# Side-chain swaps in a minibinder against a bacterial YCII-related protein

Our target was a bacterial YCII-related domain-containing protein: MRVMVLVKATTESEAESAPPEWTAEMMQAMGRFNDDLREAGILLAAEGLQPSRHGKRVAFDGADRTVIDGPFAQTSELVAGYWLWEVRDMDEAVAWVKRCPNPMPVPSEIEIRPLYERRASD

We began with this 90-residue minibinder: SGFNFIRLMFLQIPMKELARMSEEELRELFPEISIEEARVMIEAARGRAEEAARGSSESARRDARSFRRAARLFEELLARLEREEARRRR

Structure prediction before any mutation:
């Protein structure tokens, strides 16, 4: 099954601000984690996102299309980055995320969301 | 501020593969890298090299050499960035 693994934003990721020493330690640990995912054949995709101040929303209401510029409120509901994984089930995805180093210099959350299954035809 | 740690977290190219690049290829891959980001890359690569060096296998020794080479490539890039910065201040 495929899952989106969503790194939730924090004040620090929105501000692009973290201590350099912490960032070097995080990169070292995250590099190991990503290599482990690749070696296990789990990692399908991974991307970091720019802060929401660079984002836009398009609000849909009948025929209306309204462009809303970032930044956006409720920081913990925003996405700072993501992975796409191929795992057996949600229990495996949770087990892998528990091994992940904290991607933020503060307490944070990673959300795991399964994709709709593709048809098993050709 | 202005340090994009999220970008560094999600590097698509493994550190060992960066070690096989030329300095010119590395500059093309990181055209907007800052002095601070280059310092972080050096520290991370050195940390990976130290971890690999604790292993006793042939593959651990190859990894340690690869991470050390990656650190040296970023050190050369940092030195260029610092020379460019010094020239702008004159």
């Amino acid at each position: 099954m495929r899952v989106m693994v969503l790194v939730k934003a924090t004040t620090e990721s929105e501000a692009e601000s973290a201590p350099p020493e912490w960032t070097a330690e995080m990169m070292q640990a995250m590099g190991r984690f990503n290599d482990d995912l690749r070696e296990a054949g789990i990692l399908l995709a991974a991307e970091g996102l720019q802060p929401s101040r660079h984002g836009k929303r398009v609000a849909f209401d009948g025929a209306d299309r309204t462009v809303i510029d970032g930044p956006f409120a409720q920081t913990s509901e925003l996405v700072a980055g993501y992975w796409l994984w191929e795992v057996r089930d949600m229990d495996e995805a949770v087990a892998w995320v528990k091994r992940c180093p904290n991607p933020m210099p503060v307490p944070s959350e990673i959300e795991i969301r399964p994709l709709y299954e593709r048809r098993a035809s050709d | 501020s202005g340090f994009n740690f999220i970008r560094l977290m999600f590097l698509q190219i493994p550190m060992k593969e960066l070690a096989r690049m030329s300095e010119e290829e590395l500059r093309e891959l990181f055209p907007e890298i800052s002095i601070e980001e280059a310092r972080v890359m050096i520290e991370a690569a050195r940390g990976r090299a130290e971890e690999a060096a604790r292993g006793s296998s042939e593959s651990a020794r190859r990894d340690a050499r690869s991470f050390r080479r990656a650190a040296r490539l970023f050190e050369e890039l940092l030195a260029r960035l610092e020379r460019e910065e010094a020239r702008r201040r004159r």

The site combined a helical face of the target, including W22, T23, M27 and R38, with strands carrying A46 to L49 and A80 to W83. The binder met it mainly through its opening residues, its first helix and the following loop, and its fourth helix. All structures and outcomes here came from a structural model, so they are plausible predictions that remain unmeasured.

## F10M

Our first candidate changed the binder's loop residue F10, which lay against target V7, A46, E47, G48, G81 and W83. Predicted affinity held level, and we kept the starting design. Methionine gave up A46 and G81 but reached Y82, apparently a comparable hydrophobic fit.

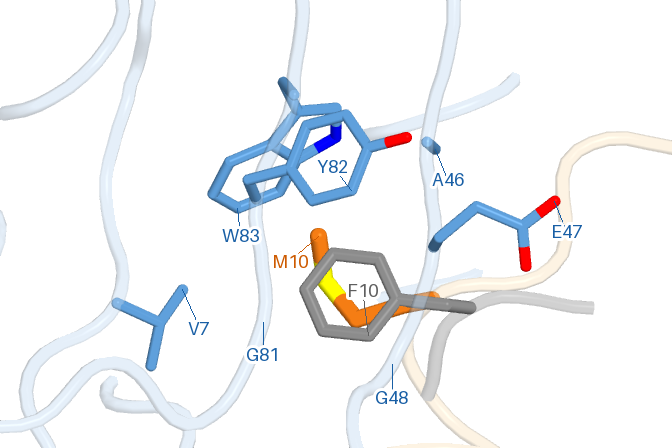
F10M near target G48 and W83, with the old side chain gray, the new one orange and target residues blue. Throughout, dashed lines are the polar contacts of just the one model drawn; only those that persist from model to model count as bonds in the text.

## F5Y and R48A

Binder F5 nestled among target residues including W22, T23 and P105, while binder R48 formed a salt bridge with target D35. The candidate was predicted to bind worse. Tyrosine lost E12, S17, M26 and P105, and alanine lost the bridge; either could have mattered.

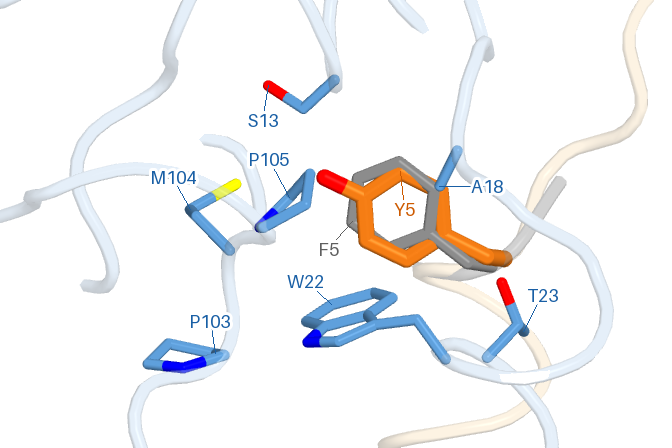
F5Y beside target W22, T23 and M104.

## F5Y and G47P

The same F5 swap came with a change at binder G47, which grazed target Q28. Predicted affinity fell. Proline packed against Q28, though it can strain a helix. Tyrosine shed the same contacts as before, suggesting that its hydroxyl fitted poorly.

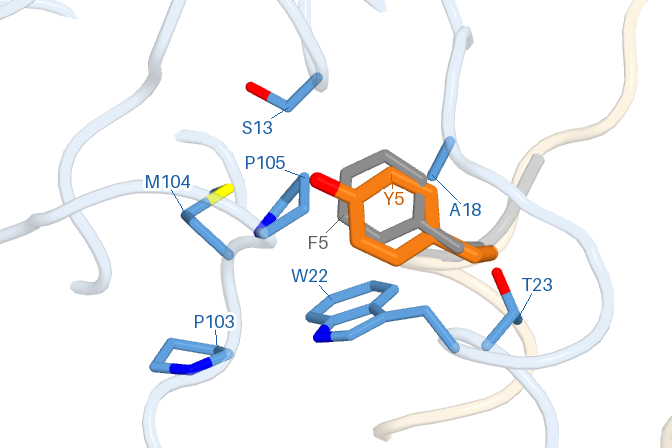
F5Y among target S13, A18 and P105.

## E43M

Binder E43, in the fourth helix, rested on target A24. Swapping it left predicted affinity about the same. Methionine also rested on A24, so the charge seemed dispensable.

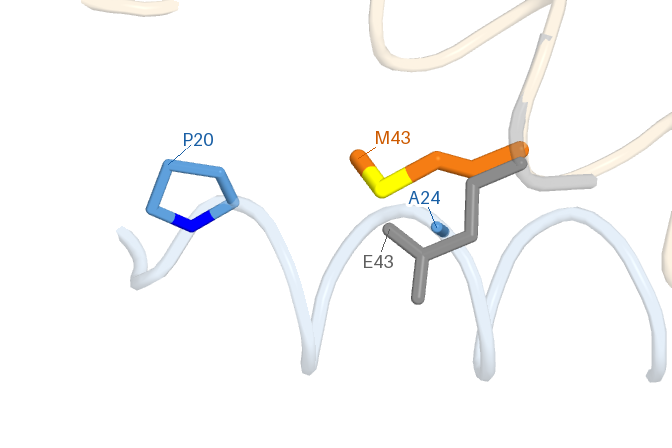
E43M near target P20 and A24.

## F10K and E51Q

Here the swaps were at binder F10, on the target's strands, and binder E51, salt-bridged to target R32. By the model, this candidate was far less likely to bind, and it had no reliable placement. Burying lysine's charge was a plausible cause, though the bridging charge was removed too.

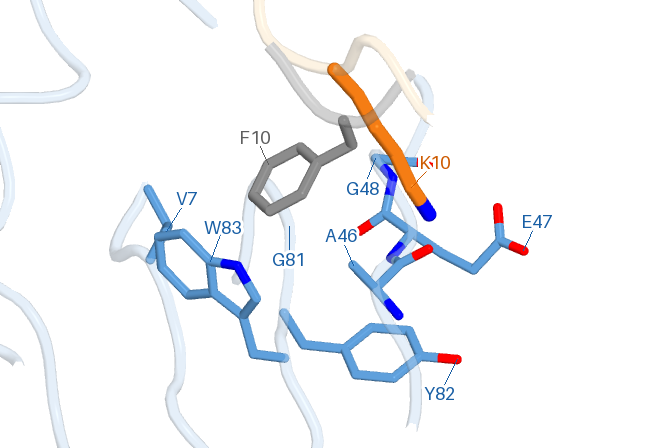
F10K laid onto the earlier design's pose, near target G48 and W83.

## A44I

The binder's small A44 sat against target M27. With isoleucine, predicted affinity decreased. It added target Q28, but binder M41 lost M27 and binder R48 lost Q28, as if the extra bulk had displaced its neighbours.

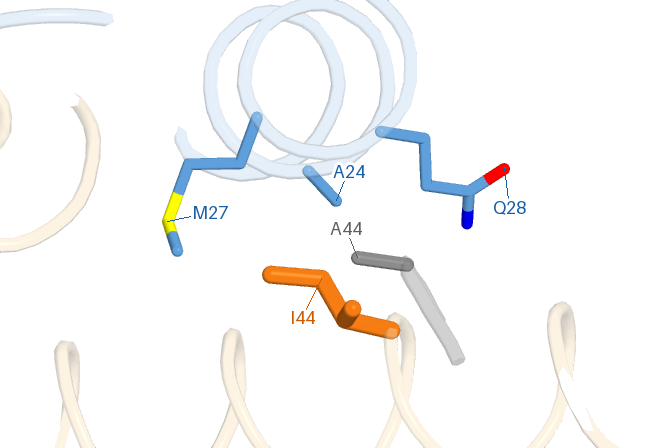
A44I beside target M27 and Q28.

## F10M and Q12P

Along with F10 on the strands, we changed binder Q12, which hydrogen-bonded to the backbone of target A46. Predicted affinity rose, making this the best design so far. M10 packed on target E47, G48, Y82 and W83, while proline only brushed the target. Since F10M alone had been neutral, the gain pointed to proline, at least alongside methionine, perhaps through a stiffer loop.

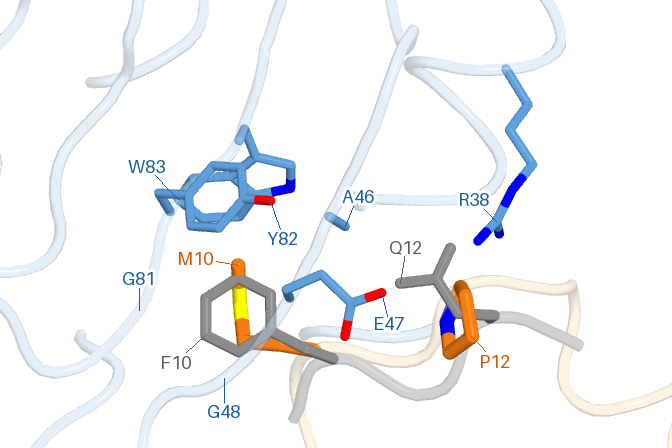
F10M and Q12P near target R38, A46 and W83.

## E23L

Binder E23, in the third helix, had no lasting contact with the target. The candidate was predicted to bind better, and we carried it forward. Leucine made no lasting contact either, so the interface offered no explanation.

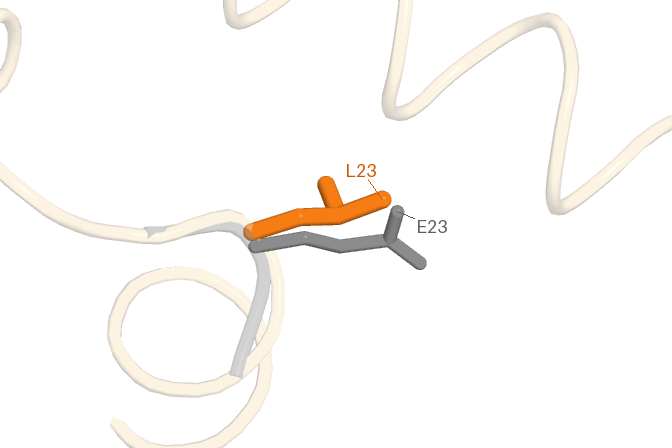
E23L, with no target residue close enough to draw.

## F5L and E43Q

We returned to binder F5, in its broad pocket, and E43, on target A24. Predicted affinity fell sharply. Glutamine kept A24, but leucine retained only target W22 and T23. Given the earlier tolerance at position 43, losing the ring was the likelier cause.

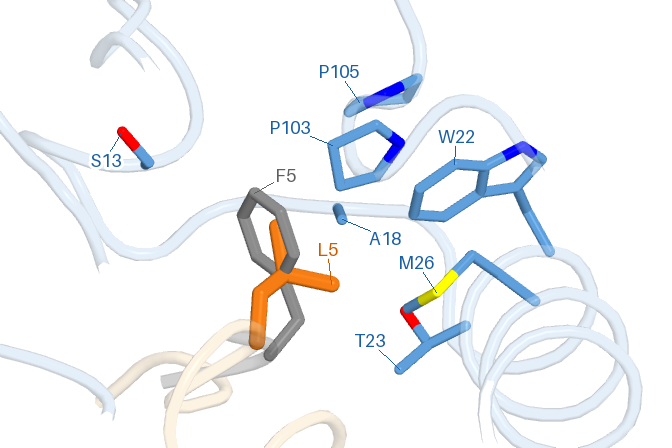
F5L near target W22, T23 and P105.

## L8I

Binder L8, in the first helix, leaned on target M27. Its isomer made the design less likely to bind, by the model. Isoleucine kept M27 and added target T23, which binder M9 lost. Branching next to the backbone may have disturbed the helix.

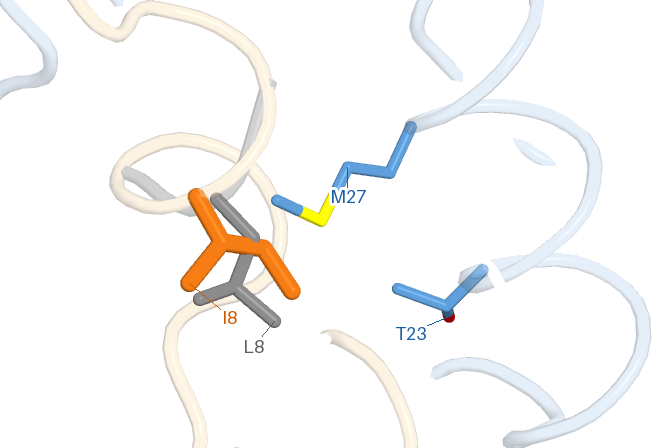
L8I beside target T23 and M27.

## A19G and E36A

Binder A19 had no steady target contact, while binder E36 touched target P20. Predicted affinity increased, and this became the best design so far. Neither new residue held a contact, leaving the gain unexplained and the credit undivided.

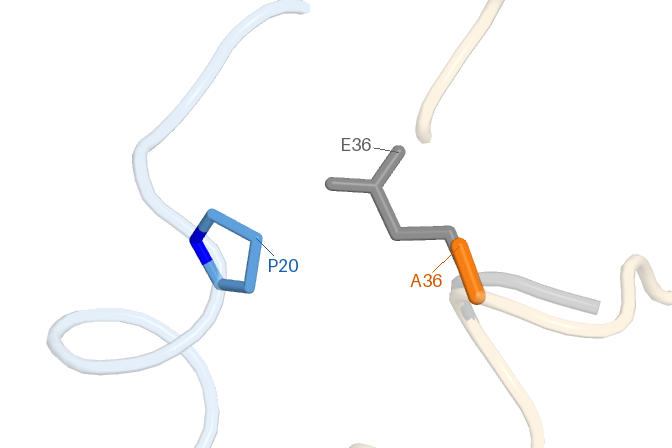
E36A near target P20.

## I13D and M21K

Both swaps were in binder loops: I13 skimmed target R38, and M21 had no regular partner on the target. The pair was predicted to bind worse. Aspartate formed no salt bridge with R38, lysine found no partner, and binder N4 lost its hydrogen bond to target E16. Losing either hydrophobic side chain might have unsettled the binder.

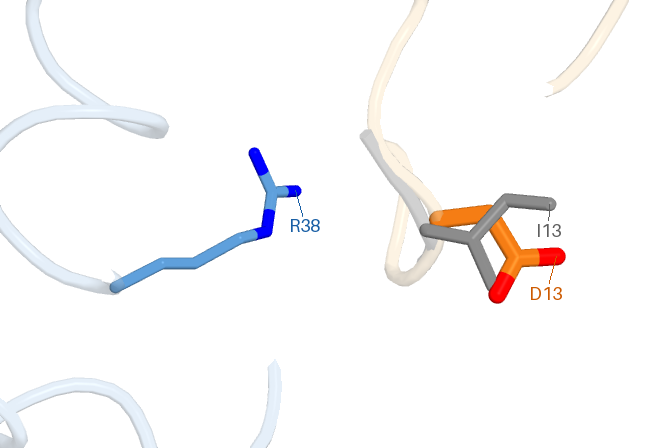
I13D near target R38.

## M10V

Binder M10 stretched across target E47, G48, Y82 and W83. Valine lowered predicted affinity. It touched only A46 and E47, probably being too short to reach the aromatic residues.

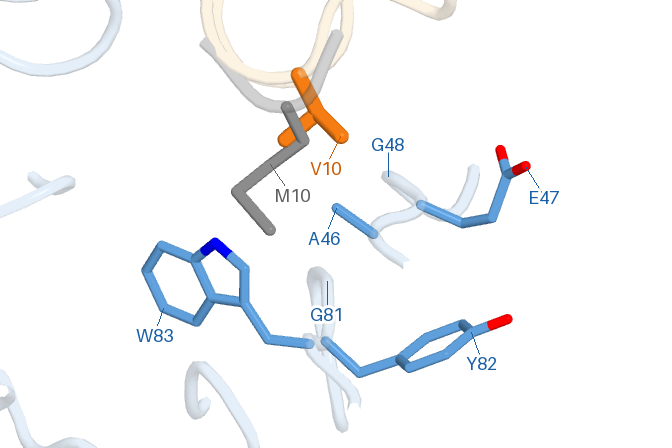
M10V with target A46, E47, Y82 and W83.

## F3R and I6L

Binder F3 packed on target T23 and shared a backbone hydrogen bond with E16; binder I6 touched target A80 and M104. Predicted affinity dropped. Arginine merely packed on E16, and leucine traded M104 for W22. Binder F5 also lost target E12 and S13, so either swap may have loosened this end.

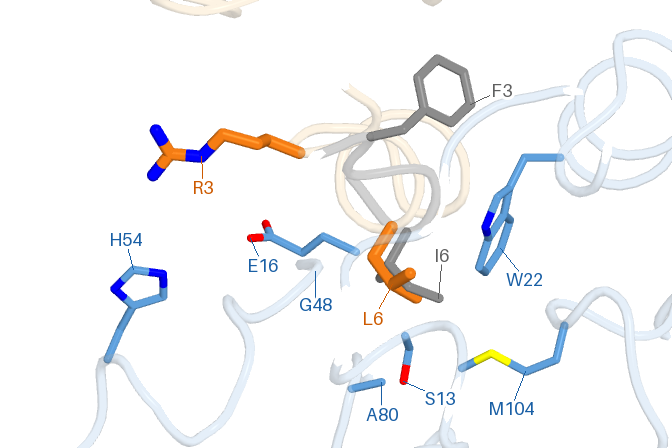
F3R and I6L near target E16, W22 and A80.

## I13D

Next came the swap at binder I13 alone, at the edge of target R38. The candidate was predicted to bind much worse. The pose shifted, and aspartate still only grazed R38. Isoleucine may have supported the binder's loop, though the contacts did not reveal why the loss was smaller with M21K.

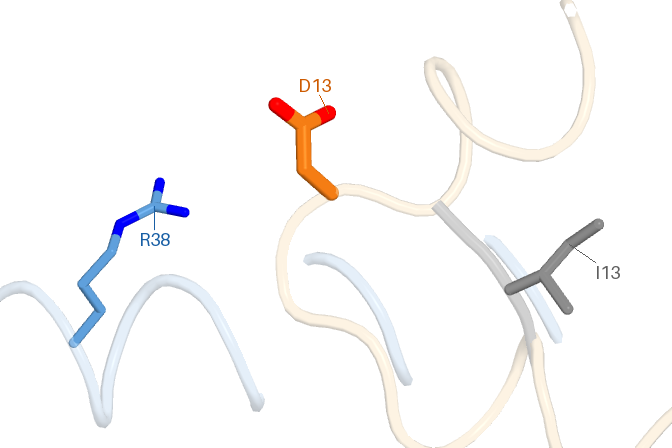
I13D near target R38, with the old binder laid onto the new pose.

## R7H

Binder R7, in the first helix, made no persistent target contact. With histidine, predicted affinity decreased steeply. Histidine made none either, but binder M9 lost target T23 and its backbone hydrogen bond to N34. Arginine may have helped hold this helix in position.

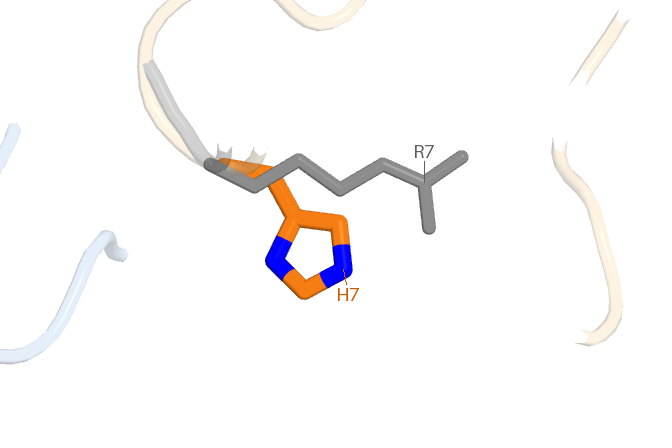
R7H, with no target residue within drawing range.

## F3N and P14E

Binder F3 lay against target E16 and T23, and binder P14 against target R38. Predicted affinity was essentially unchanged, so neither swap was kept. Asparagine hydrogen-bonded to the backbone of target E12, A15 and S17, while glutamate kept R38 but approached the like-charged D35. Gains and losses may have cancelled.

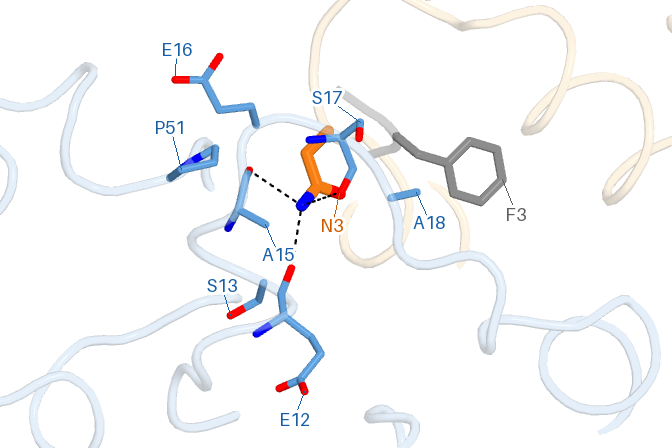
F3N beside target E12, A15 and S17.

## M10F and E43K

This candidate restored phenylalanine at binder M10, on the strands, and reversed the charge of binder E43, on target A24. It was about as likely to bind, by the model, and was not adopted. Phenylalanine regained its original contacts and lysine kept A24, consistent with the earlier neutral swaps at both positions.

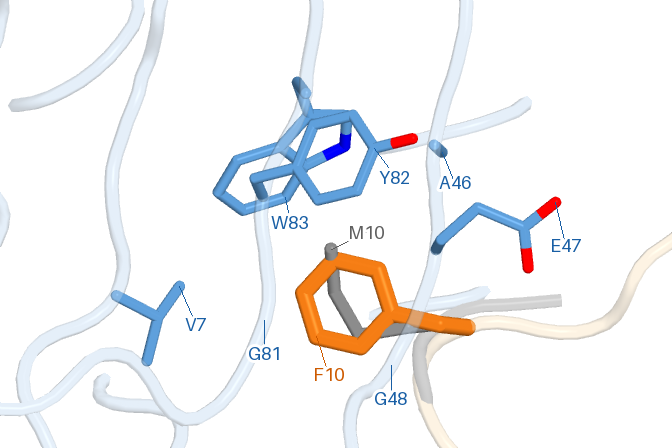
M10F against target V7, G48 and W83.

## I6V and A44Y

We shrank binder I6, which touched target A80 and M104, and enlarged binder A44, on target M27. Predicted affinity fell. Valine lost M104, while tyrosine added Q28. A gap at one position or crowding at the other could have been responsible.

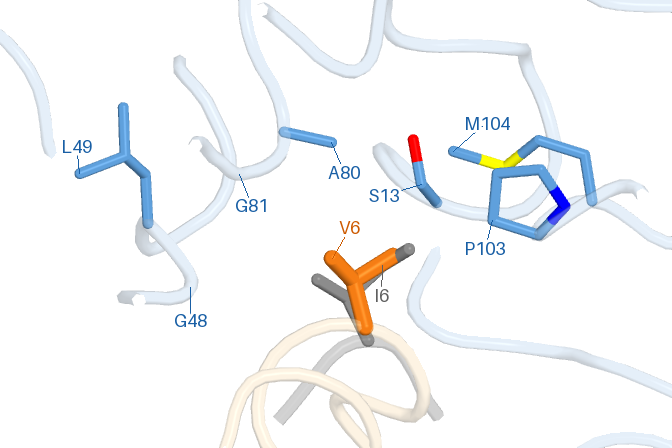
I6V near target A80 and M104.

## What the predictions favor

The best design overall carried F10M, Q12P, A19G, E23L and E36A: SGFNFIRLMMLPIPMKELGRMSLEELRELFPEISIAEARVMIEAARGRAEEAARGSSESARRDARSFRRAARLFEELLARLEREEARRRR

It was predicted to bind far better than the start, with a confidently modelled interface.

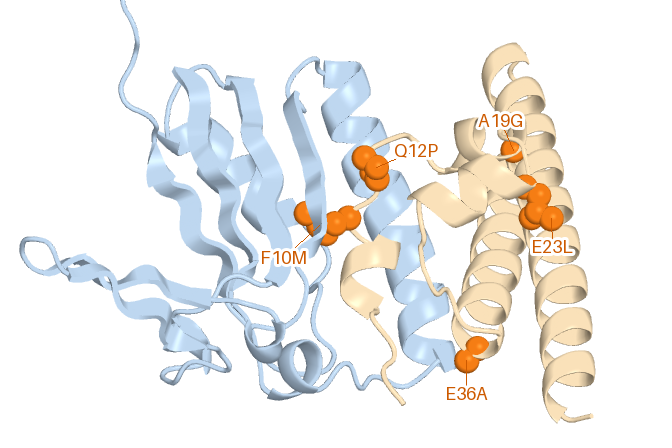
The final complex, with the target pale blue, the binder pale orange and the changed side chains as orange spheres.

For this target, the predictions favored a hydrophobic centre: phenylalanine at binder position 5, against target W22, T23 and P105, and methionine or phenylalanine at 10, reaching target W83. Binder M9 lay between them, on target M26 and M30. Around target M27, they favored leucine at binder position 8 and a small alanine at 44. Binder I6 on target M104, and the salt bridges from binder R48 and E51 to target D35 and R32, looked worth keeping, though none was tested alone.

Position 43 tolerated varied side chains. Proline at 12, leucine at 23 and the G19 and A36 pair were favored despite little direct contact. The predictions argued against tyrosine or leucine at 5, a short or charged residue at 10, bulk at 44, aspartate for I13 and histidine for R7.